The target was a YbaK/aminoacyl-tRNA synthetase-associated domain-containing protein from Bacillota.

Target sequence: MRVNNLRAQYIEFNNSFHTFEAAASEVKGSVNEFVKNICMIGEVGQLIVAIVKGEDRVSILRVSKVLNISHPRLITKKEVLEATGYPAGAVPSFGFEAIFLIDKKVTELEFVYTSGGSFNSLVKIHIRELLKANKGVVKRIRE

Starting binder sequence: MSFDDLPPEDQAIIEELARHFIPLLEKLKAGADPAEIQREMEALYREFKEANPRLERNLRRLLYPFIVAFLRIQQLQDDDDD

Backbone model:
Amino acid sequence: MRVNNLRAQYIEFNNSFHTFEAAASEVKGSVNEFVKNICMIGEVGQLIVAIVKGEDRVSILRVSKVLNISHPRLITKKEVLEATGYPAGAVPSFGFEAIFLIDKKVTELEFVYTSGGSFNSLVKIHIRELLKANKGVVKRIRE
Amino acid sequence: MSFDDLPPEDQAIIEELARHFIPLLEKLKAGADPAEIQREMEALYREFKEANPRLERNLRRLLYPFIVAFLRIQQLQDDDDD
């Protein structure tokens, strides 16, 4: 997978990952360096992607307040592929059109691992490069 | 399809919506209620989408840079309120 002039590492494995612990073991890293990408749909159909650390939960209330909108709804499994170009569970933190919200705690890391677009791939990316790639807005959006 | 690939007629429709959004950002800078500005942006988007359903994706794509600009303006104003 090409990452379009970003300083990022695409990493592909022979086996699929089902937990952050398994993925962290494969890259000899920490689960603390992993993020998840929670996709939501706003009232006018806008795709919202909330990026939080794997250990955290997204606050839909905080997302709605940050955007000054009515509560967005979680994206459905059927919608994910059409909206992002990636299957559910394999959505990366960049590479498609969305409103990206990045939790403050994520920006305290030097780099993160995010999905590479499949169940057996990751992207290792520095936070500065991630913000460049997705034009994300940094706010507290975790619970 | 990217903006540059659209016929000039369709580009003009996208640009017209953008021209409506600019005054909304100016109102926000002037202290208007952020929730009201967001509702006005959504209402304009809905109007243009209903009139031009084949351009829905392009019109929705236009929302993203304006929402980012909107959030940046709010962040600067929130810092002043501390």

All structures and binding outcomes described here were computed, and none was measured.

## Trial 1: Q75F

Q75F replaced Gln75, in the binder's third helix, which hydrogen-bonded to the backbone of target Val138. The modeled complex suggested far looser binding than with the starting design, which remained the incumbent. The variant could not be placed reliably on the target, so its contacts were unknown. A bulky, nonpolar ring may have been hard to accommodate beside the target's backbone.

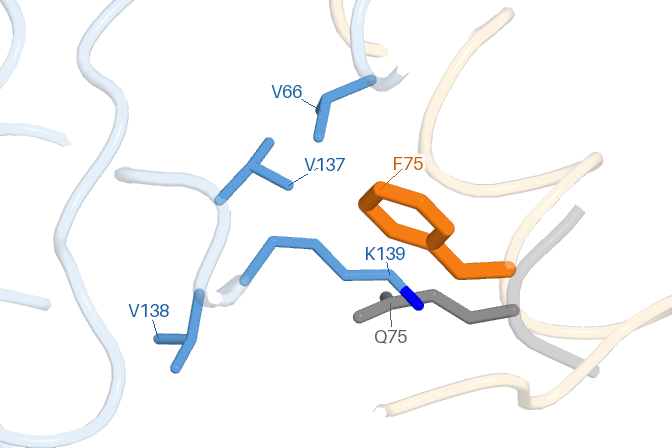
Q75F near target Val138 and Lys139, with the old side chain in gray, the new one in orange and target residues in blue. In every panel, a dashed line is a polar contact in that particular model; only those that persist from model to model count as bonds in the text.

## Trial 2: E42I

Glu42, in the binder's second helix, rested against target Val44 and lay close to the like charge of target Glu43. The E42I form was predicted to perform far better than the incumbent and took its place. Ile42 only grazed target Glu43, Val44 and Ile69, so the gain probably came more from relieving repulsion than from new packing. Binder Gln38 and Arg72 also gained hydrogen bonds to the backbone of target Leu67 and Gly136, respectively.

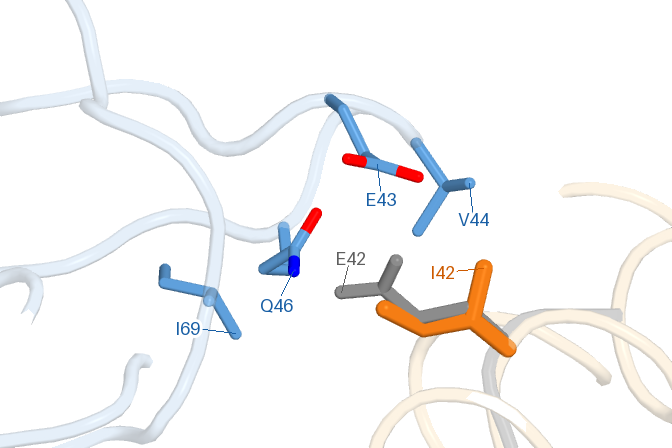
E42I beside target Glu43, Val44 and Ile69.

## Trial 3: Y64S

Tyr64, in the binder's third helix, lay against target Gln46, Glu97, Ala98 and Ile99 and hydrogen-bonded to the backbone of Leu47. Carrying Y64S, the design was predicted to be a far weaker binder than the incumbent, and it was dropped. Ser64 merely brushed target Ala98 and Ile99. Nearby contacts shifted too, with binder Arg61 losing its salt bridge to target Glu97. Serine was probably too small to hold the helix against this patch.

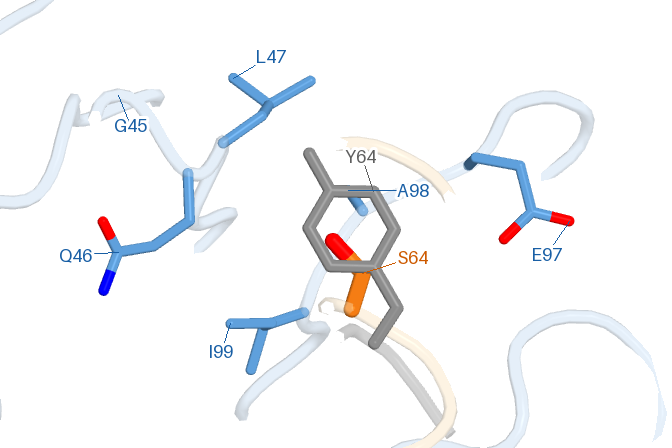
Y64S with target Gln46, Leu47, Glu97, Ala98 and Ile99.

## Trial 4: Y64T and I67T

Y64T changed the same tyrosine, and I67T changed binder Ile67, which met target Ile99 one turn further along. With this pair, the modeled interaction was reinforced, and the variant became the incumbent. Thr64 packed against target Ala98 and Ile99, and Thr67 kept the contact with Ile99. Threonine's extra methyl group may have supplied the packing that serine lacked. The aromatic ring was evidently dispensable here, but neither replacement could be credited alone.

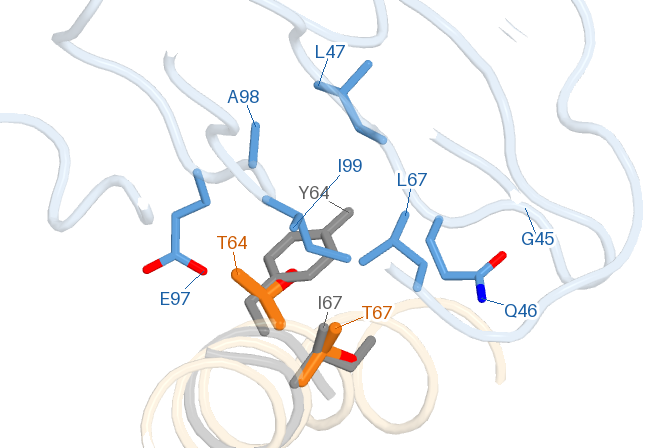
Y64T and I67T facing target Ala98 and Ile99.

## Trial 5: L71Y

Leu71, in the binder's third helix, sat against a hydrophobic cluster of target Val66, Leu67 and Val137. The L71Y variant's predicted engagement with the target faded sharply relative to the incumbent, and it was not kept. Tyr71 touched target Leu67 and hydrogen-bonded to its backbone, but lost both valines. The long, flat ring probably fitted the cluster poorly, and the hydrogen bond did not compensate.

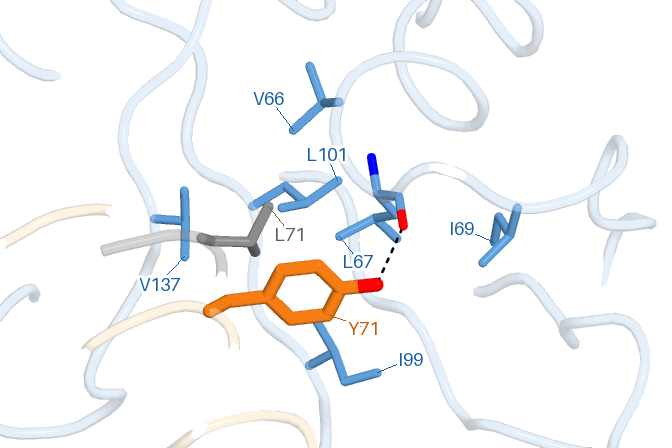
L71Y among target Val66, Leu67 and Val137.

## Trial 6: P34H and A35V

P34H and A35V changed neighbors in the binder's second helix that each only grazed target Asn68. The modeled complex suggested essentially unchanged binding, so the incumbent stayed. Both His34 and Val35 packed against Asn68, and binder Gln74 gained a hydrogen bond to it. Extra contact with this polar loop residue seemed to be worth little in itself.

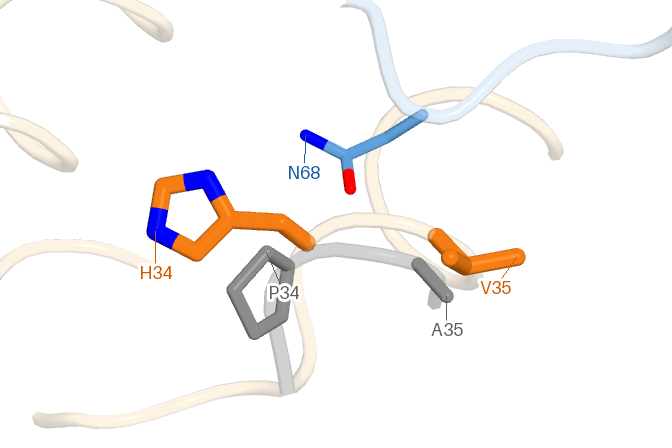
P34H and A35V beside target Asn68.

## Trial 7: A35H and R61A

A35H changed the alanine near target Asn68, while R61A removed a third-helix arginine that formed a salt bridge with target Glu97. This form was predicted to perform on a par with the incumbent and was not adopted. His35 stayed at the fringe of Asn68, and Ala61 had no lasting contact. The Glu97 bridge appeared dispensable, although a new one between binder Arg57 and target Glu82 may have offset its loss.

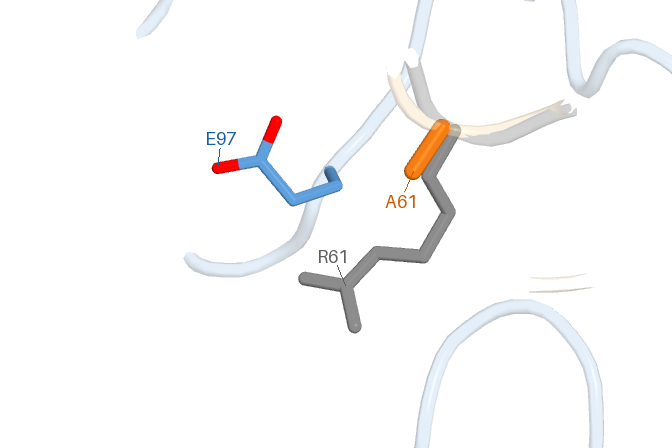
R61A opposite target Glu97.

## Trial 8: I42V and L63F

Binder Ile42 now packed against target Glu43, while Leu63, in the third helix, lightly touched target Val44 and Gln46. Carrying I42V and L63F, the design was expected to bind far more weakly than the incumbent and was discarded. Val42 contacted Glu43 and Val44, and Phe63 lay against Gln46. Binder Arg60, however, lost its packing and backbone hydrogen bond with target Gly45. The phenyl ring may have crowded that area, but the two replacements' effects could not be separated.

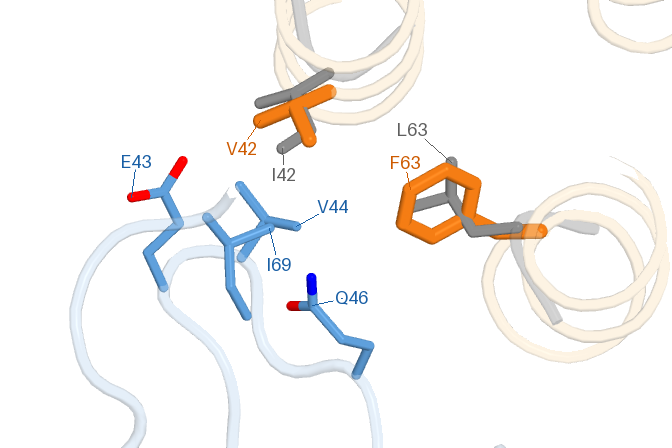
I42V and L63F near target Glu43, Val44 and Gln46.

## Trial 9: L71M

L71M put a flexible, unbranched side chain where the binder's leucine met target Val66, Leu67 and Val137. The replacement undermined the modeled interaction, and the incumbent was retained. Met71 kept Leu67 and Val137 and reached target Leu101, but gave up Val66. Hydrophobicity alone was apparently not enough, and leucine's branched tip probably matched the surface more closely.

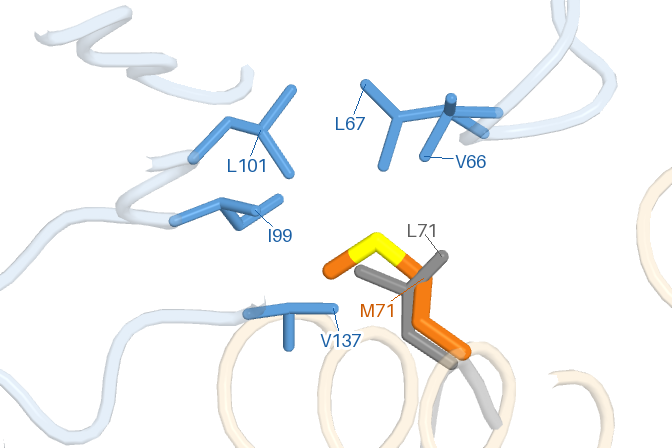
L71M with target Val66, Leu67, Leu101 and Val137.

## Trial 10: Y45M and L71I

Y45M replaced a second-helix tyrosine that rested on target Val44, and L71I replaced the leucine at the hydrophobic cluster. Predicted engagement fell below the incumbent's, and neither replacement was kept. Met45 and Ile71 touched the same target residues as their predecessors, so the contacts did not explain the decline. Isoleucine branches closer to the backbone and may have fitted less well, but losing the tyrosine could equally have mattered.

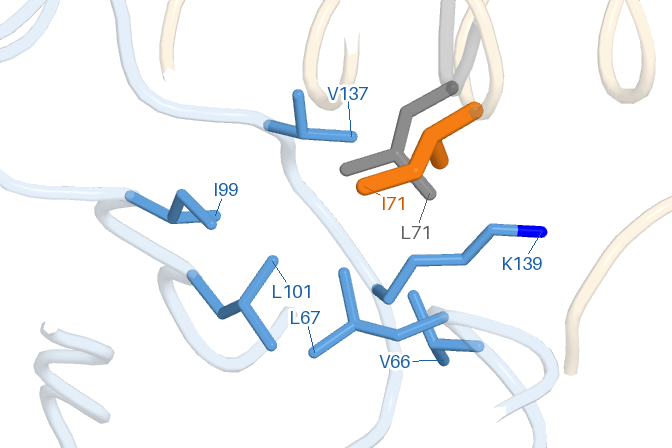
L71I against target Val66, Leu67 and Val137.

## Trial 11: Q38M and F70Y

Gln38, in the binder's second helix, packed against target Asn68 and Ile69 and hydrogen-bonded to the backbone of Leu67. Phe70, in the third helix, also lay against Asn68. The modeled complex suggested that Q38M with F70Y tightened binding, and this variant became the incumbent.

Met38 kept the packing without the hydrogen bond, while Tyr70 formed a hydrogen bond to Asn68. Binder Ala35 also settled against Asn68, and Arg72 regained a bond to the backbone of target Gly136 that had lapsed in trial 4. Methionine plausibly suited the nonpolar Ile69, and the tyrosine hydroxyl the amide of Asn68, though their separate shares were unknown.

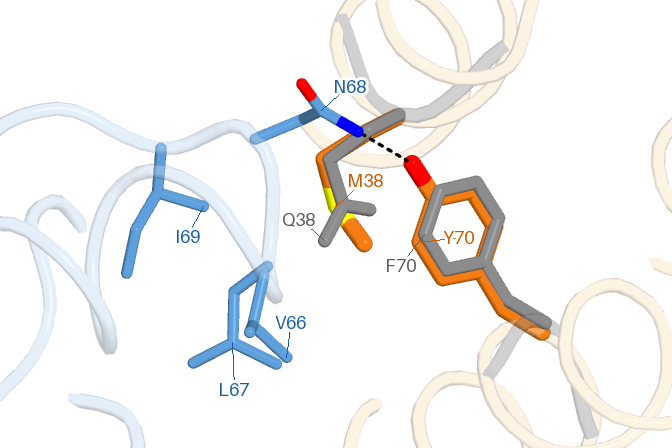
Q38M and F70Y around target Leu67, Asn68 and Ile69.

## Trial 12: L71Q

L71Q introduced a polar amide where binder Leu71 contacted target Val66, Leu67 and Val137. This form was predicted to perform far worse than the incumbent and was set aside. No dependable bound arrangement emerged. Glutamine is close to leucine in size, so the likely problem was burying an amide among side chains that could not hydrogen-bond to it.

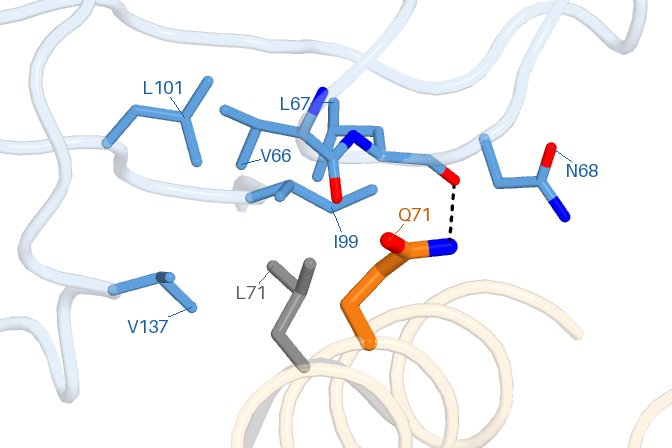
L71Q near target Val66, Leu67 and Val137.

## Trial 13: R57E and R72Q

In the binder's third helix, Arg57 by now formed a salt bridge with target Glu82, and Arg72 hydrogen-bonded to the backbone of target Lys135 and Gly136. Carrying R57E and R72Q, the design was expected to bind about as well as the incumbent, which stayed. Glu57 made no persistent contact, and Gln72 only skimmed target Val137. Both arginines probably made exposed interactions that added little, since water competes for such partners.

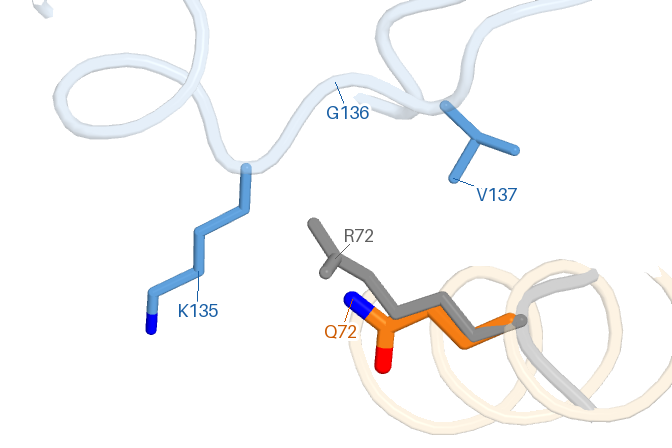
R72Q beside target Lys135, Gly136 and Val137.

## Trial 14: Y70F and R72P

Y70F removed the binder hydroxyl bonded to target Asn68, and R72P replaced the arginine that reached the backbone of target Lys135 and Gly136. The pair severely undermined the predicted interaction and was rejected. The modeling yielded no trustworthy position for the binder. Proline was the likelier cause, since earlier incumbents carried Phe70 and trial 13 had tolerated losing Arg72. Lacking a backbone amide hydrogen, proline could have distorted the helix right beside Leu71.

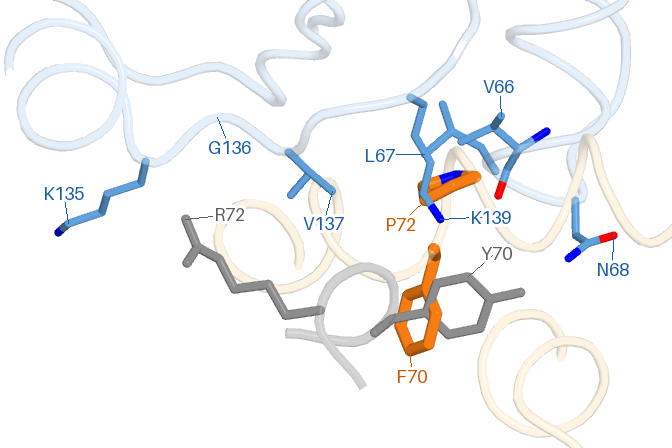
R72P and Y70F laid onto the earlier design's pose, near target Asn68, Lys135 and Gly136.

## Trial 15: R46Q

Arg46, in the binder's second helix, formed a salt bridge with target Glu43 and packed against Val44. The R46Q variant's predicted engagement remained steady, and the incumbent was unchanged. The glutamine kept the Val44 contact but lost the bridge. A positive charge here therefore seemed optional, even though removing the nearby negative charge in trial 2 had helped greatly.

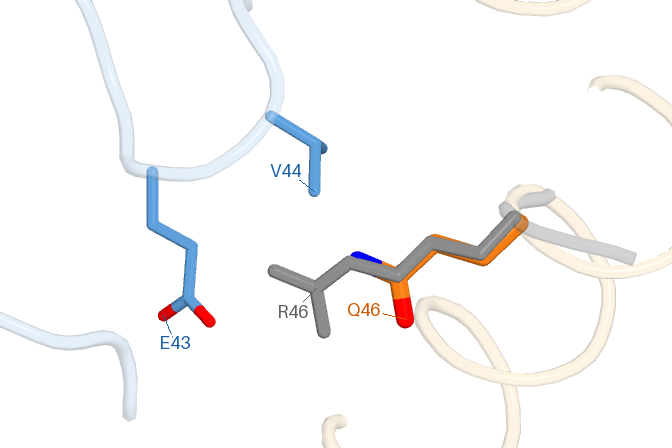
R46Q next to target Glu43 and Val44.

## Trial 16: Q75D

Q75D placed an acid where binder Gln75 hydrogen-bonded to the backbone of target Val138. The modeled complex suggested no appreciable change in binding, so the glutamine was kept. Asp75 exchanged that bond for a salt bridge with target Lys139, apparently an even trade. This suggested that the phenylalanine in trial 1 had cost more through its bulk or nonpolar character than through the missing hydrogen bond.

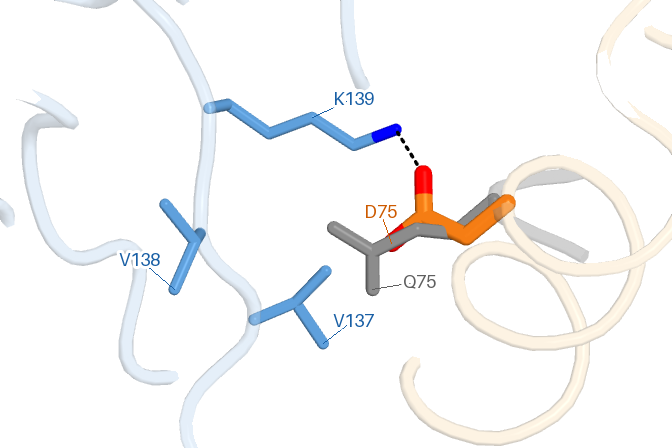
Q75D with target Val138 and Lys139.

## Trial 17: T64N and Q75N

Binder Thr64 lay against target Glu97, Ala98 and Ile99, and Gln75 bonded to the backbone of target Val138. The form with T64N and Q75N was predicted to match the incumbent and did not displace it. Asn64 still packed against Ala98 and Ile99, while Asn75 kept the Val138 bond and added one to target Lys139. Asparagine apparently had enough bulk for the first site and suitable polarity for the second.

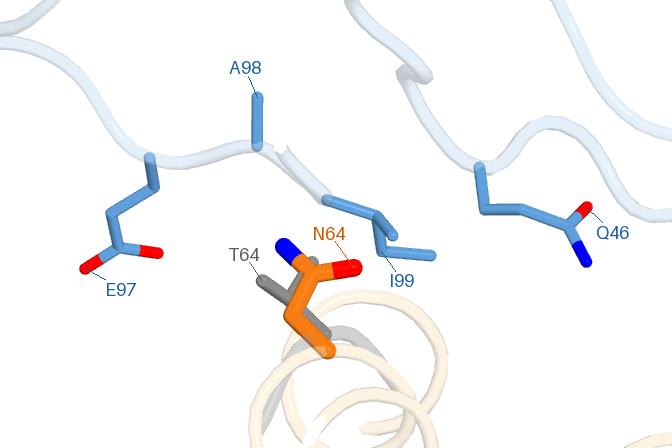
T64N facing target Glu97, Ala98 and Ile99.

## Trial 18: A35H and R72K

Binder Ala35 rested on target Asn68, and Arg72 bonded to the backbone of target Lys135 and Gly136. Carrying A35H and R72K, the design was predicted to bind no differently from the incumbent and was not carried forward. His35 kept the Asn68 contact, and Lys72 traded the backbone bonds for packing against target Val137. Binder Arg39 gained a salt bridge to target Glu43 and a bond to the backbone of Asn68. These peripheral contacts seemed largely interchangeable.

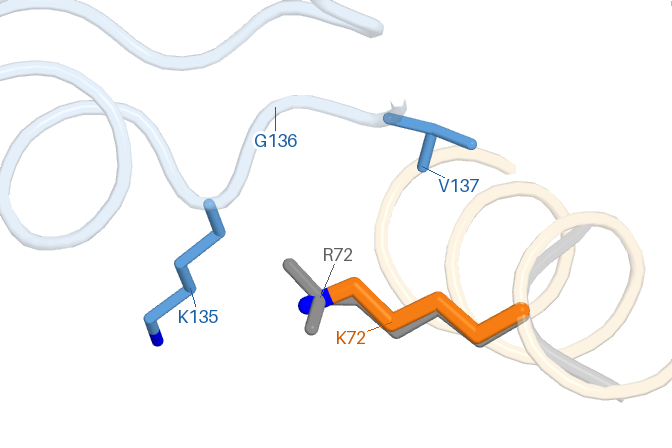
R72K near target Lys135, Gly136 and Val137.

## The final design

The best design was the incumbent from trial 11, carrying Q38M, E42I, Y64T, I67T and F70Y. It was predicted to bind far better than the starting design, and its interface was modeled with confidence.

Final binder sequence: MSFDDLPPEDQAIIEELARHFIPLLEKLKAGADPAEIMREMIALYREFKEANPRLERNLRRLLTPFTVAYLRIQQLQDDDDD

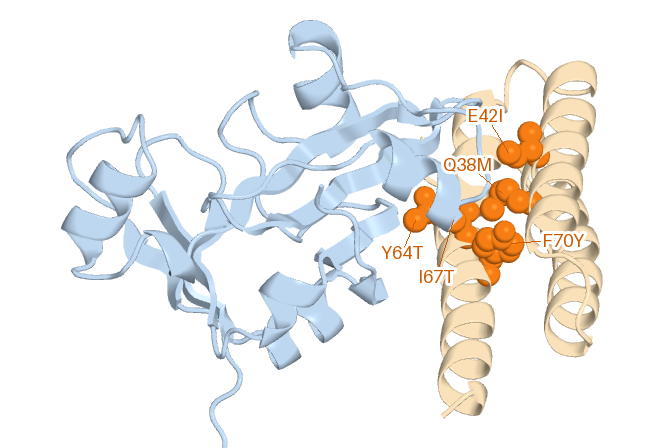
The whole final complex, with the target in pale blue, the binder in pale orange and the side chains that differ from the start as orange spheres.

## What the target wants

The predictions favored leucine at binder position 71, against target Val66, Leu67 and Val137. Every alternative tried there did worse, especially tyrosine and glutamine. They also favored uncharged isoleucine over glutamate at position 42, beside target Glu43.

Position 64 appeared to need enough bulk to pack against target Ala98 and Ile99. Threonine, paired with Thr67, was favored, and asparagine was tolerated. Around target Asn68 and Ile69, the favored combination was nonpolar Met38 with hydrogen-bonding Tyr70. Position 75 accepted glutamine, asparagine or aspartate facing target Val138 and Lys139.

Binder arginines 46, 57, 61 and 72 could each be replaced with little predicted cost, and larger residues at 34 and 35 brought no clear gain. The predictions argued against serine at 64, phenylalanine at 75, Val42 combined with Phe63, and probably proline within the third helix.